Mutations in an antibody Fv designed against a DsrE/DsrF family protein

Target, an intracellular sulfur oxidation DsrE/DsrF family protein from Sphingomonadales: MRILIAAIALGFAGASLAQTPAVPSNPTPKDIPGAMERPDPSLRYRILFDVSEPNADKTKPHQTLRRAAAMLNAMAANGVRPAAGDIAIVVHGAPDVNLLTDAAHQKRFGTPNPSRQLLEDLAKAGVSVRICGQSYLGHGYARDELHPAVQLDLMAMTTIANLMARGYGVVRDD

Starting Fv: VH: EVKLEESGGGLVQPGGSMKLSCVASGFTFKDYVVNWVRQSPEKGLEWVAEIDISEYFDVTYYAESVKGRFTISSDKSKRSVYLQMNNLRAEDTGIYFCSLIILDLEYWGQGTLVTVSS VL: QAVVTQESALTTSPGETVTLTCRSSTGAGISSGYVNWVQEKPDHLFTGLIGGGNKRVPGVPARFSGSLIGDKAALTITGAQTDDEAIYFCALSFINGRVFGGGTKLTVL

Folding the sequences together gives this model.
């Protein structure tokens, strides 16, 4: 009976997993039939995204947040869900605006934060989102202007160094 | 130098179909936005459709006046964006421009004329 | 949906400073980060001027600048030239689309 259930689950795994995105506010990349490299459930993924480039379009969610979400959705479609905290996003400089509450973003820029829903869905998926304390101070942000899901760190460089020392691989947004 | 070139305009009868193309070159960015905008004497500049291009997926938006009739798409390997226009109406007549937004900067093509008349 | 309002026409003289304004009916999206300025010359020649509220498109003369004045976006031409005679549009960008103003016809006499 368990072997039959496992065989049935394997027979439907692709379709069932494709219907359950890890980050629902972001599209899932199209599947590539016959792709040789796929997300691997035997691996422990520890990935940090180093984010310092401004938004490609200020009216859209930040492109690196969308790329991280796409990665998580592709992983979920292939039976991989990284543990909480194993995927980190470290933001510093101009893109810090993507980490504000809607109210703070409205006050400063006249619109709600285009990245807010994506930020929340990333956090719900277990992604650790951090802001550089040095750039936070440079912008003159107050702590209540940051979205509650965002962790305030001392400095992006030391956060990145700590995560690398803990075995995280680095993805640069370029 | 960023360059945009529209093509595919012409004369079409009401209820007909037409496909516009926009070829964009002179940049290497993976994330950018392409819009179709039309100009007519009656309405001035009117936004029609948008494709928000990302490395792994695209997101599309449409003006209410064209929803269900127009489809925007891309072919990244050809650096091209398309506007499939179905069930055309006289009110769709105008000069159609593609515009490209990269890092908040906007670039325009020369336009292609679409005339919908019997 | 927001309505974008611009002056219908302005007249200036060569060498003078002129300011064009752009306002949203709801106030939404006027911050310098969401307004683009576009110039139209005959025959239907559109050129992007200012994006992100204050960034000049490469090749646009330095006399063109973007800013905020109160609750309006502004395009300023410092030292207007006769070939600046054109129609100037502002565009507000939202996550799900764009809204253009009616355009300002600038005459330089």
């Amino acid at each position: 009976m368990r072997i039959l259930i496992a065989a049935i689950a394997l027979g439907f795994a692709g379709a069932s997993l494709a219907q359950t995105p890890a980050v629902p506010s972001n599209p899932t990349p199209k599947d590539i039939p016959g792709a040789m490299e796929r997300p691997d459930p035997s691996l422990r993924y520890r990935i940090l995204f180093d984010v310092s480039e401004p938004n490609a379009d200020k009216t859209k969610p930040h492109q690196t947040l969308r790329r991280a979400a796409a990665m998580l959705n592709a992983m979920a479609a292939n039976g991989v869900r990284p543990a909480a905290g194993d995927i980190a996003i470290v933001v510093h400089g101009a893109p810090d605006v993507n980490l504000l509450t809607d109210a703070a973003h409205q006050k400063r820029f006249g619109t709600p934060n285009p990245s807010r829903q994506l930020l929340e869905d990333l956090a719900k998926a277990g992604v650790s989102v951090r802001i550089c304390g040095q750039s936070y101070l440079g912008h003159g942000y107050a702590r209540d202007e940051l979205h509650p899901a965002v962790q305030l760190d001392l400095m992006a460089m030391t956060t990145i160094a700590n995560l690398m020392a803990r075995g995280y691989g680095v993805v640069r947004d370029d | 130098e960023v360059k945009l070139e529209e093509s595919g305009g012409g004369l079409v009868q009401p209820g007909g179909s037409m496909k516009l193309s926009c070829v964009a070159s002179g940049f290497t960015f993976k994330d950018y936005v392409v819009n179709w905008v039309r100009q007519s004497p009656e309405k001035g500049l009117e936004w029609v459709a948008e494709i928000d291009i990302s490395e792994y997926f695209d997101v599309t938006y449409y003006a209410e006046s064209v929803k269900g009739r127009f489809t925007i798409s891309s072919d990244k390997s050809k650096r091209s964006v398309y506007l499939q226009m179905n069930n055309l109406r006289a009110e769709d007549t105008g000069i159609y421009f593609c515009s490209l937004i990269i890092l908040d900067l906007e670039y325009w093509g020369q336009g292609t004329l679409v005339t919908v008349s019997s | 949906q927001a309505v974008v309002t611009q002056e219908s026409a302005l007249t200036t003289s060569p060498g003078e400073t002129v300011t064009l304004t752009c306002r949203s009916s709801t106030g939404a999206g006027i911050s310098s980060g969401y307004v683009n300025w576009v110039q139209e010359k005959p025959d239907h020649l559109f050129t992007g001027l200012i994006g992100g509220g204050n960034k000049r498109v490469p090749g646009v003369p330095a006399r063109f600048s973007g800013s905020l004045i109160g609750d309006k976006a502004a395009l300023t031409i410092t030292g207007a030239q006769t070939d600046d005679e054109a129609i100037y549009f502002c565009a507000l960008s939202f996550i799900n689309g764009r809204v253009f103003g009616g355009g300002t016809k600038l005459t330089v006499l």

The site comprises a proline-rich loop near Pro27, a charged loop around Asp57 to Lys60, a helix bearing Arg66 and Arg67, and the segment around Phe109. Binder residues carry the prefix H: (heavy) or L: (light), target residues carry none, and numbering is sequential along each chain. All structures and changes in binding are computational predictions, unconfirmed by measurement. Each mutant is built on and compared with the incumbent, the best design so far.

The first mutant combines H:aspartate 31 to glycine, L:glycine 29 to threonine, L:glycine 52 to arginine and L:isoleucine 95 to lysine, and is far inferior by the score. It yields no reliable bound model, so new contacts cannot be read. H:Gly31 cannot keep the salt bridge to Arg67, and the added positive charges may be repelled by Lys58 and Lys60.

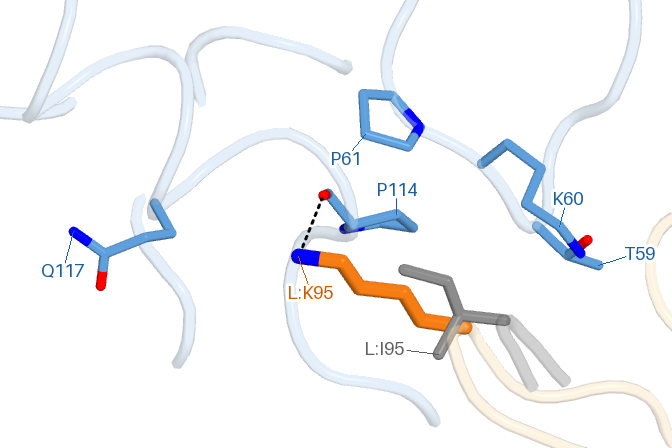
L:isoleucine 95 to lysine near Thr59, Lys60 and Pro61, with the old side chain gray, the new one orange and target residues blue. Throughout, dashed lines are the polar contacts of just the one model drawn; the text goes by what most predictions agree on, which may be fewer bonds.

Changing H:tyrosine 56 to aspartate, L:tyrosine 34 to tryptophan, L:serine 93 to leucine and L:phenylalanine 94 to asparagine also gives a far inferior score. The binding geometry is uncertain. The mutant gives up the H:Tyr56 ring, which lies against Pro29 and Arg67, and L:Tyr34, which hydrogen-bonds to Thr111 and the Lys58 backbone. Either loss could matter.

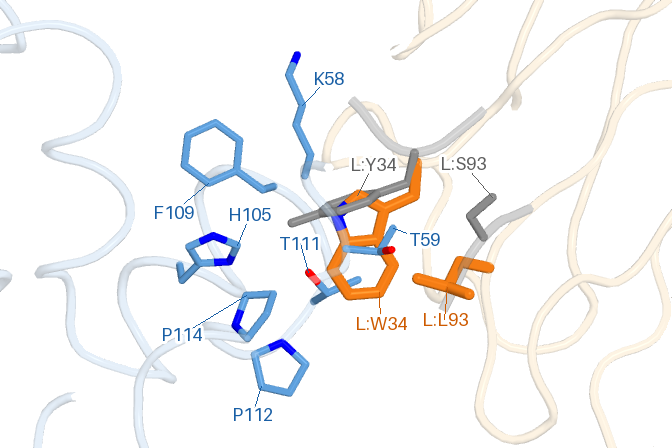
L:tyrosine 34 to tryptophan and L:serine 93 to leucine, overlaid on the earlier pose near Lys58, Thr59 and Thr111.

With H:aspartate 31 to leucine, H:tyrosine 56 to tryptophan and L:isoleucine 95 to phenylalanine, the design is much inferior. No dependable complex emerges. The Arg67 salt bridge again loses its acid, and the larger rings may not fit beside Pro29 and Lys60.

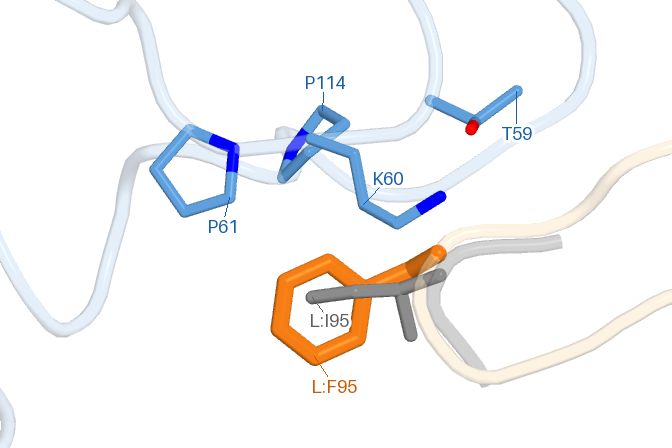
L:isoleucine 95 to phenylalanine near Thr59, Lys60, Pro61 and Pro114.

H:valine 33 to glutamate, L:glycine 33 to aspartate, L:phenylalanine 94 to proline and L:asparagine 96 to serine together are far inferior by the score. The original residues only graze the Asp57 to Lys60 loop, and the mutant cannot be placed with confidence. H:Glu33 might repel Asp57, while proline might distort CDR-L3.

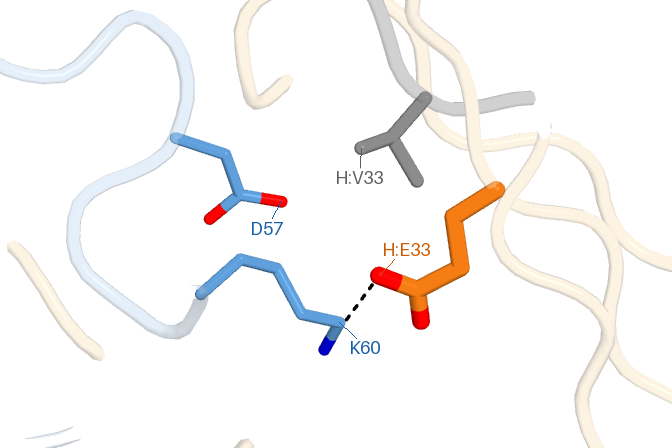
H:valine 33 to glutamate beside Asp57 and Lys60.

The single mutation L:glycine 33 to leucine is inferior by the score. The glycine makes only slight contact with Lys58, and without a trustworthy model of the leucine, the contacts do not explain the decline.

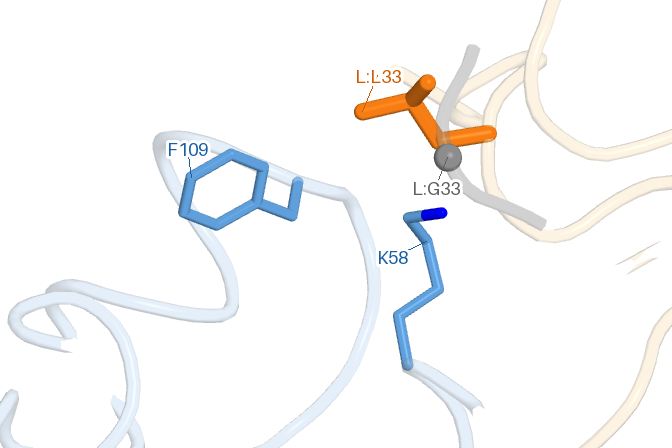
L:glycine 33 to leucine beside Lys58 and Phe109.

Pairing H:phenylalanine 57 to leucine with L:serine 93 to glutamate leaves the design inferior by a wide margin. Its placement on the target is unresolved. H:Phe57 rests on Asn26, Pro27, Arg66 and Ala70, a surface that leucine probably covers less well, although the new charge near Thr59 could also contribute.

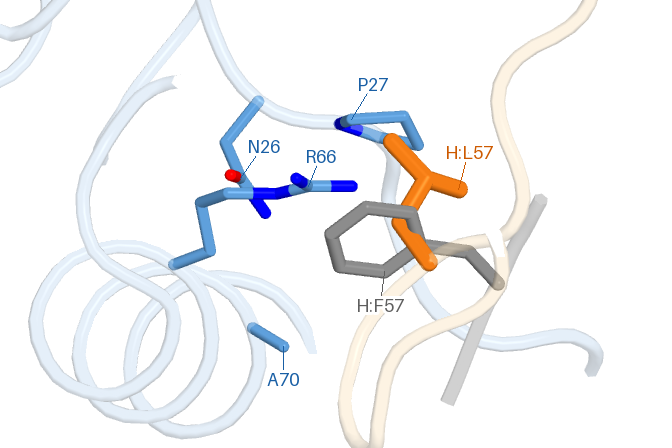
H:phenylalanine 57 to leucine, overlaid on the earlier pose near Asn26, Pro27, Arg66 and Ala70.

The next mutant carries H:glutamate 55 to arginine, H:aspartate 104 to glutamine, L:tyrosine 34 to serine and L:isoleucine 95 to glutamine. It is far inferior and has no credible bound structure. Serine is too short to reproduce the tyrosine's packing on Lys58, Thr59 and Thr111, and losing acids plausibly suits this basic site poorly.

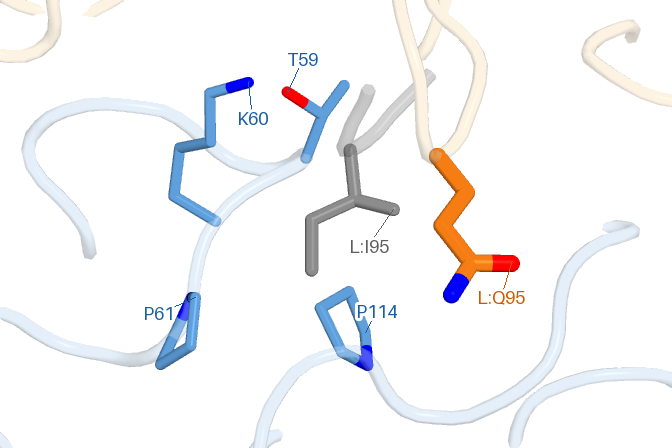
L:isoleucine 95 to glutamine, overlaid on the earlier pose near Thr59, Lys60, Pro61 and Pro114.

Combining H:tyrosine 56 to isoleucine, L:serine 93 to asparagine and L:isoleucine 95 to histidine produces a far inferior score. The complex is again ill-defined. Isoleucine lacks a flat face to lay against Pro29 and Arg67, but its effect cannot be separated from the light-chain mutations. The starting design remains the incumbent.

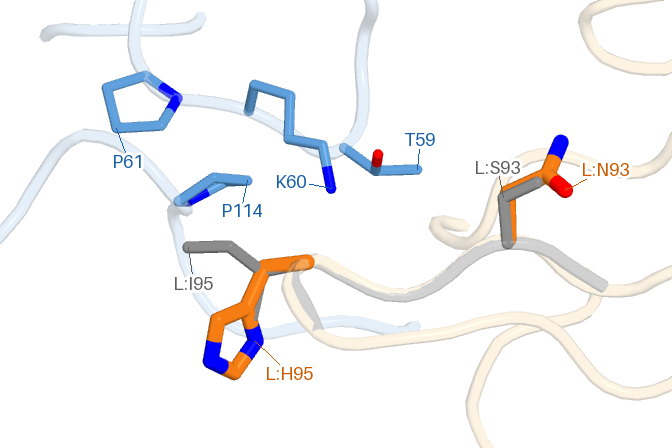
L:isoleucine 95 to histidine and L:serine 93 to asparagine, overlaid on the earlier pose near Thr59 and Lys60.

H:valine 33 to leucine, made alone, is far superior by the score. Where valine only brushes Asp57 and Lys60, leucine packs against both, and H:Asp31 gains a salt bridge to Arg66. The extra reach probably fills a gap beside the hydrocarbon stem of Lys60 without adding charge near Asp57. This mutant becomes the incumbent.

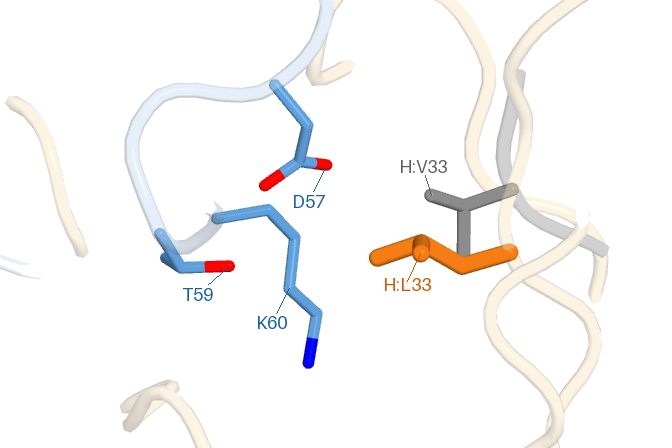
H:valine 33 to leucine beside Asp57, Thr59 and Lys60.

Adding H:aspartate 58 to glutamate, H:glutamate 106 to aspartate, L:glycine 33 to leucine and L:isoleucine 95 to threonine gives a superior score, and all four are retained. L:Leu33 now meets Lys58 and Phe109. L:Thr95 trades the isoleucine's packing on Pro61 and Pro114 for a hydrogen bond to the Thr59 backbone, keeping its own backbone bond to Lys60. H:Asp104 gains a salt bridge to Lys58, while the two exchanged acids remain peripheral. Since L:Leu33 alone was inferior earlier, its effect may depend on its surroundings, or the other mutations may offset it.

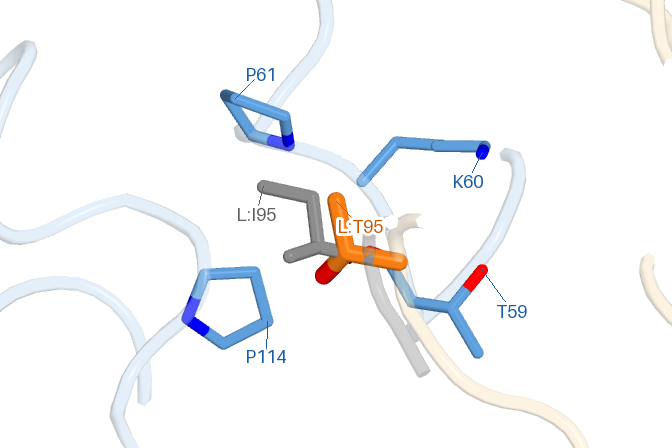
L:isoleucine 95 to threonine near Thr59, Lys60, Pro61 and Pro114.

Reverting H:leucine 33 to valine while changing H:aspartate 52 to glutamine is inferior by the score. Valine still reaches Lys60 but loses Asp57, and the salt bridge from H:Asp52 to Arg66 becomes a hydrogen bond from a neutral amide. L:Leu33 also loses Lys58, and L:Thr95 its bond to Lys60. New contacts from H:Asp31 to Gln63, L:Ser93 to Thr59 and L:Phe94 to Lys60 apparently do not compensate.

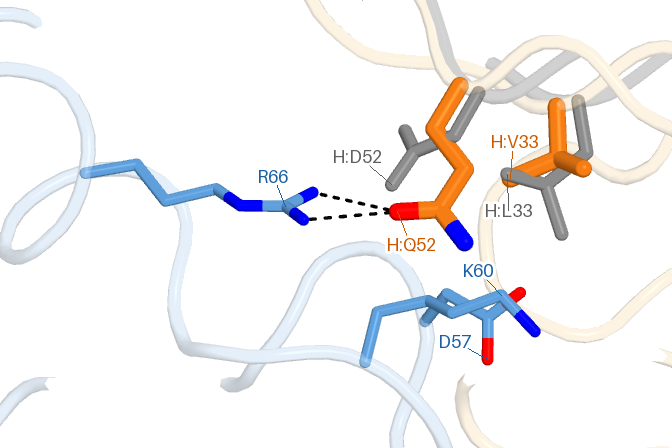
H:aspartate 52 to glutamine and H:leucine 33 to valine beside Asp57, Lys60 and Arg66.

H:glutamate 55 to aspartate with H:phenylalanine 57 to tyrosine is far inferior to the incumbent. Neither acid holds a steady contact here. The tyrosine keeps Pro27 and Arg66 and hydrogen-bonds to the latter, but loses Asn26 and Ala70. The added hydroxyl may displace the ring from a close-fitting seat.

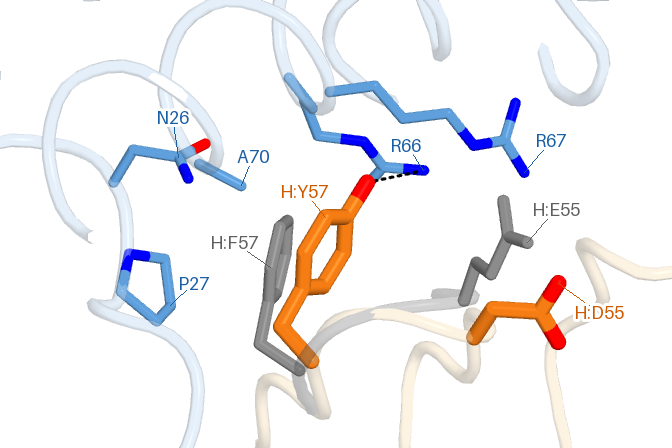
H:phenylalanine 57 to tyrosine and H:glutamate 55 to aspartate near Asn26, Pro27, Arg66, Arg67 and Ala70.

H:leucine 103 to asparagine is about level by the score and is not retained. Packing on Ala56 fades to a marginal touch, suggesting that this side-chain contact contributes little to predicted binding.

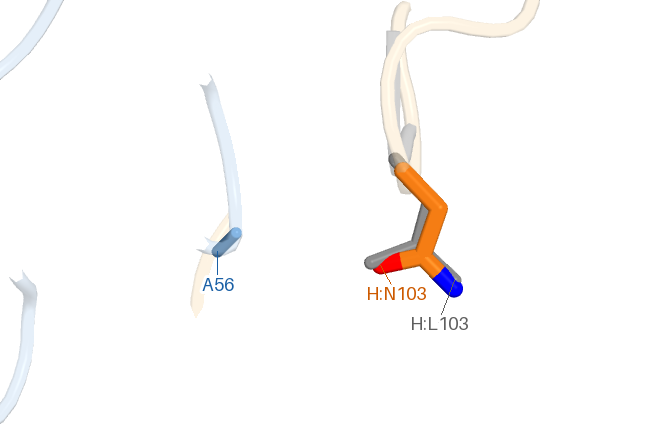
H:leucine 103 to asparagine beside Ala56.

The combination of H:phenylalanine 29 to lysine, H:isoleucine 101 to threonine and H:leucine 103 to methionine is superior and becomes the incumbent. H:Met103 keeps the packing on Ala56 and restores a backbone-to-backbone hydrogen bond present in the starting design, perhaps because its flexible side chain lets the loop settle closer. H:Lys29 stays out of steady contact, and H:Thr101, like isoleucine, only skims Asp57. No mutation can be credited individually.

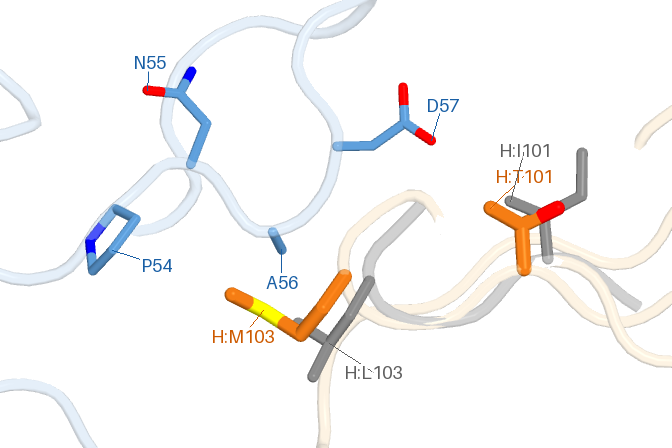
H:leucine 103 to methionine and H:isoleucine 101 to threonine near Pro54, Asn55, Ala56 and Asp57.

A mutant with H:phenylalanine 57 to tryptophan, L:leucine 33 to asparagine and L:tyrosine 34 to arginine is greatly inferior by the score. Tryptophan reaches Arg67 but, like tyrosine, loses Asn26 and Ala70. L:Asn33 keeps Lys58 and loses Phe109. L:Arg34 bonds to the Lys58 backbone, yet forfeits packing on that residue and the hydrogen bond to Thr111. H:Leu33 also loses Asp57, so the penalty may be spread across the interface.

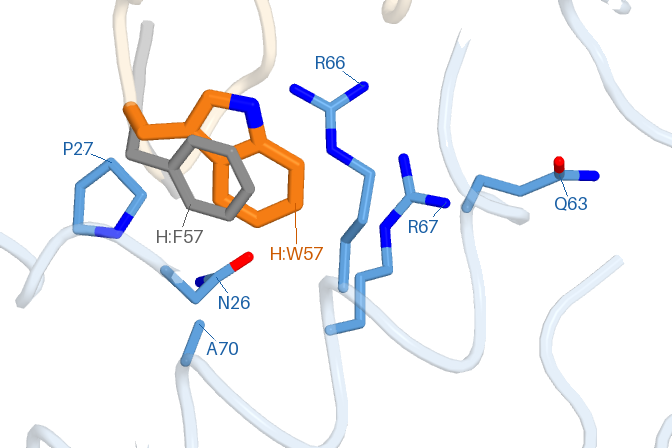
H:phenylalanine 57 to tryptophan near Asn26, Pro27, Arg66, Arg67 and Ala70.

L:glycine 29 to leucine together with L:serine 93 to histidine is superior by the score, and both are carried forward. Neither the incumbent's L:Gly29 nor the leucine holds a steady contact, and histidine only lightly touches Thr59 and now Lys58. The neighboring L:Ile30, however, gains packing on Phe109 and Gly110, which suggests an indirect benefit through the shape of CDR-L1.

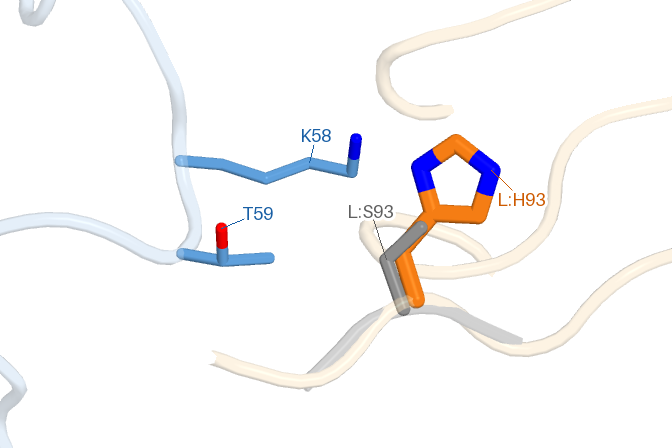
L:serine 93 to histidine beside Lys58 and Thr59.

Changing H:lysine 30 to phenylalanine, L:serine 31 to tyrosine and L:histidine 93 to tyrosine gives a far inferior score. L:Tyr31 keeps Phe109 and adds Arg108, but L:Ile30 loses Phe109 and Gly110, possibly because the new ring holds the loop away. Faint contacts also disappear, from H:Lys30 to Arg67 and Asp174 and from L:His93 to Lys58.

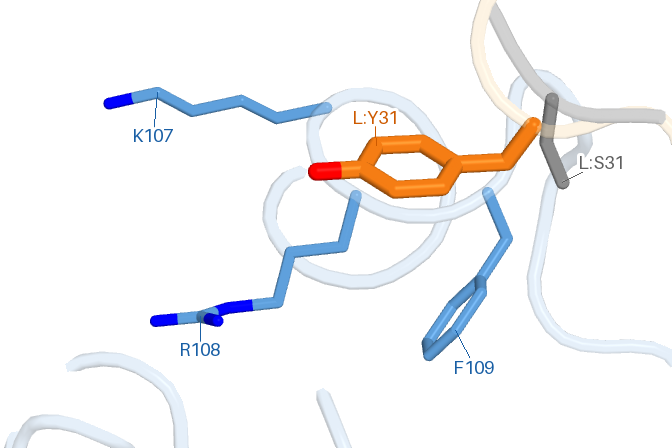
L:serine 31 to tyrosine near Lys107, Arg108 and Phe109.

The best design is the mutant that introduced L:Leu29 and L:His93. It also carries H:Lys29, H:Leu33, H:Glu58, H:Thr101, H:Met103, H:Asp106, L:Leu33 and L:Thr95. It is far superior to the start by the score, and its interface is modelled with confidence.

Final Fv: VH: EVKLEESGGGLVQPGGSMKLSCVASGFTKKDYLVNWVRQSPEKGLEWVAEIDISEYFEVTYYAESVKGRFTISSDKSKRSVYLQMNNLRAEDTGIYFCSLTIMDLDYWGQGTLVTVSS VL: QAVVTQESALTTSPGETVTLTCRSSTGALISSLYVNWVQEKPDHLFTGLIGGGNKRVPGVPARFSGSLIGDKAALTITGAQTDDEAIYFCALHFTNGRVFGGGTKLTVL

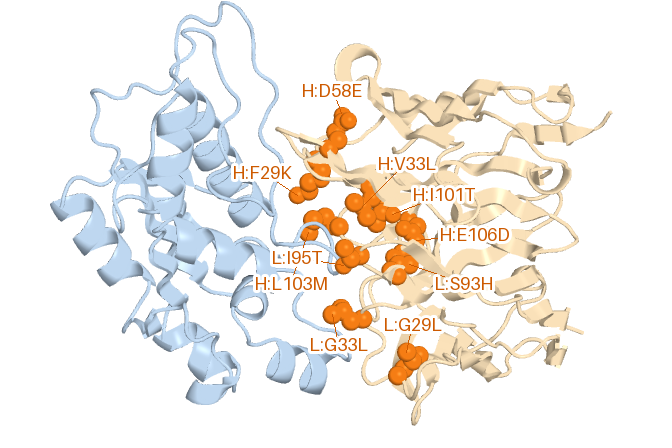
The final complex, with the target pale blue, the binder pale orange and side chains that differ from the start as orange spheres.

For this target, the predictions favor acids facing the basic residues: H:Asp31, H:Asp52 and, in the final model, H:Glu55 at Arg66 and Arg67, H:Glu50 at Lys60, and H:Asp104 at Lys58, despite nearby Asp57. They favor leucine at H:33 against Asp57 and Lys60, the only gain isolated by a single mutation. The aromatic contacts come from H:Tyr56 on Pro29 and Arg67, H:Phe57 between Pro27 and Ala70, and L:Tyr34 across Lys58, Thr59 and Thr111. Around these, a small polar L:Thr95 bonds to the target backbone, L:Ile30 and a small L:Ser31 meet Phe109, and H:103 tolerates varied side chains at Ala56.

The predictions argue against removing the acids that pair with Arg66 and Arg67, replacing any of those three aromatics even with another ring, or adding bulk at L:31. These cautions rest on mutants with several mutations, so the cost of each alone remains uncertain.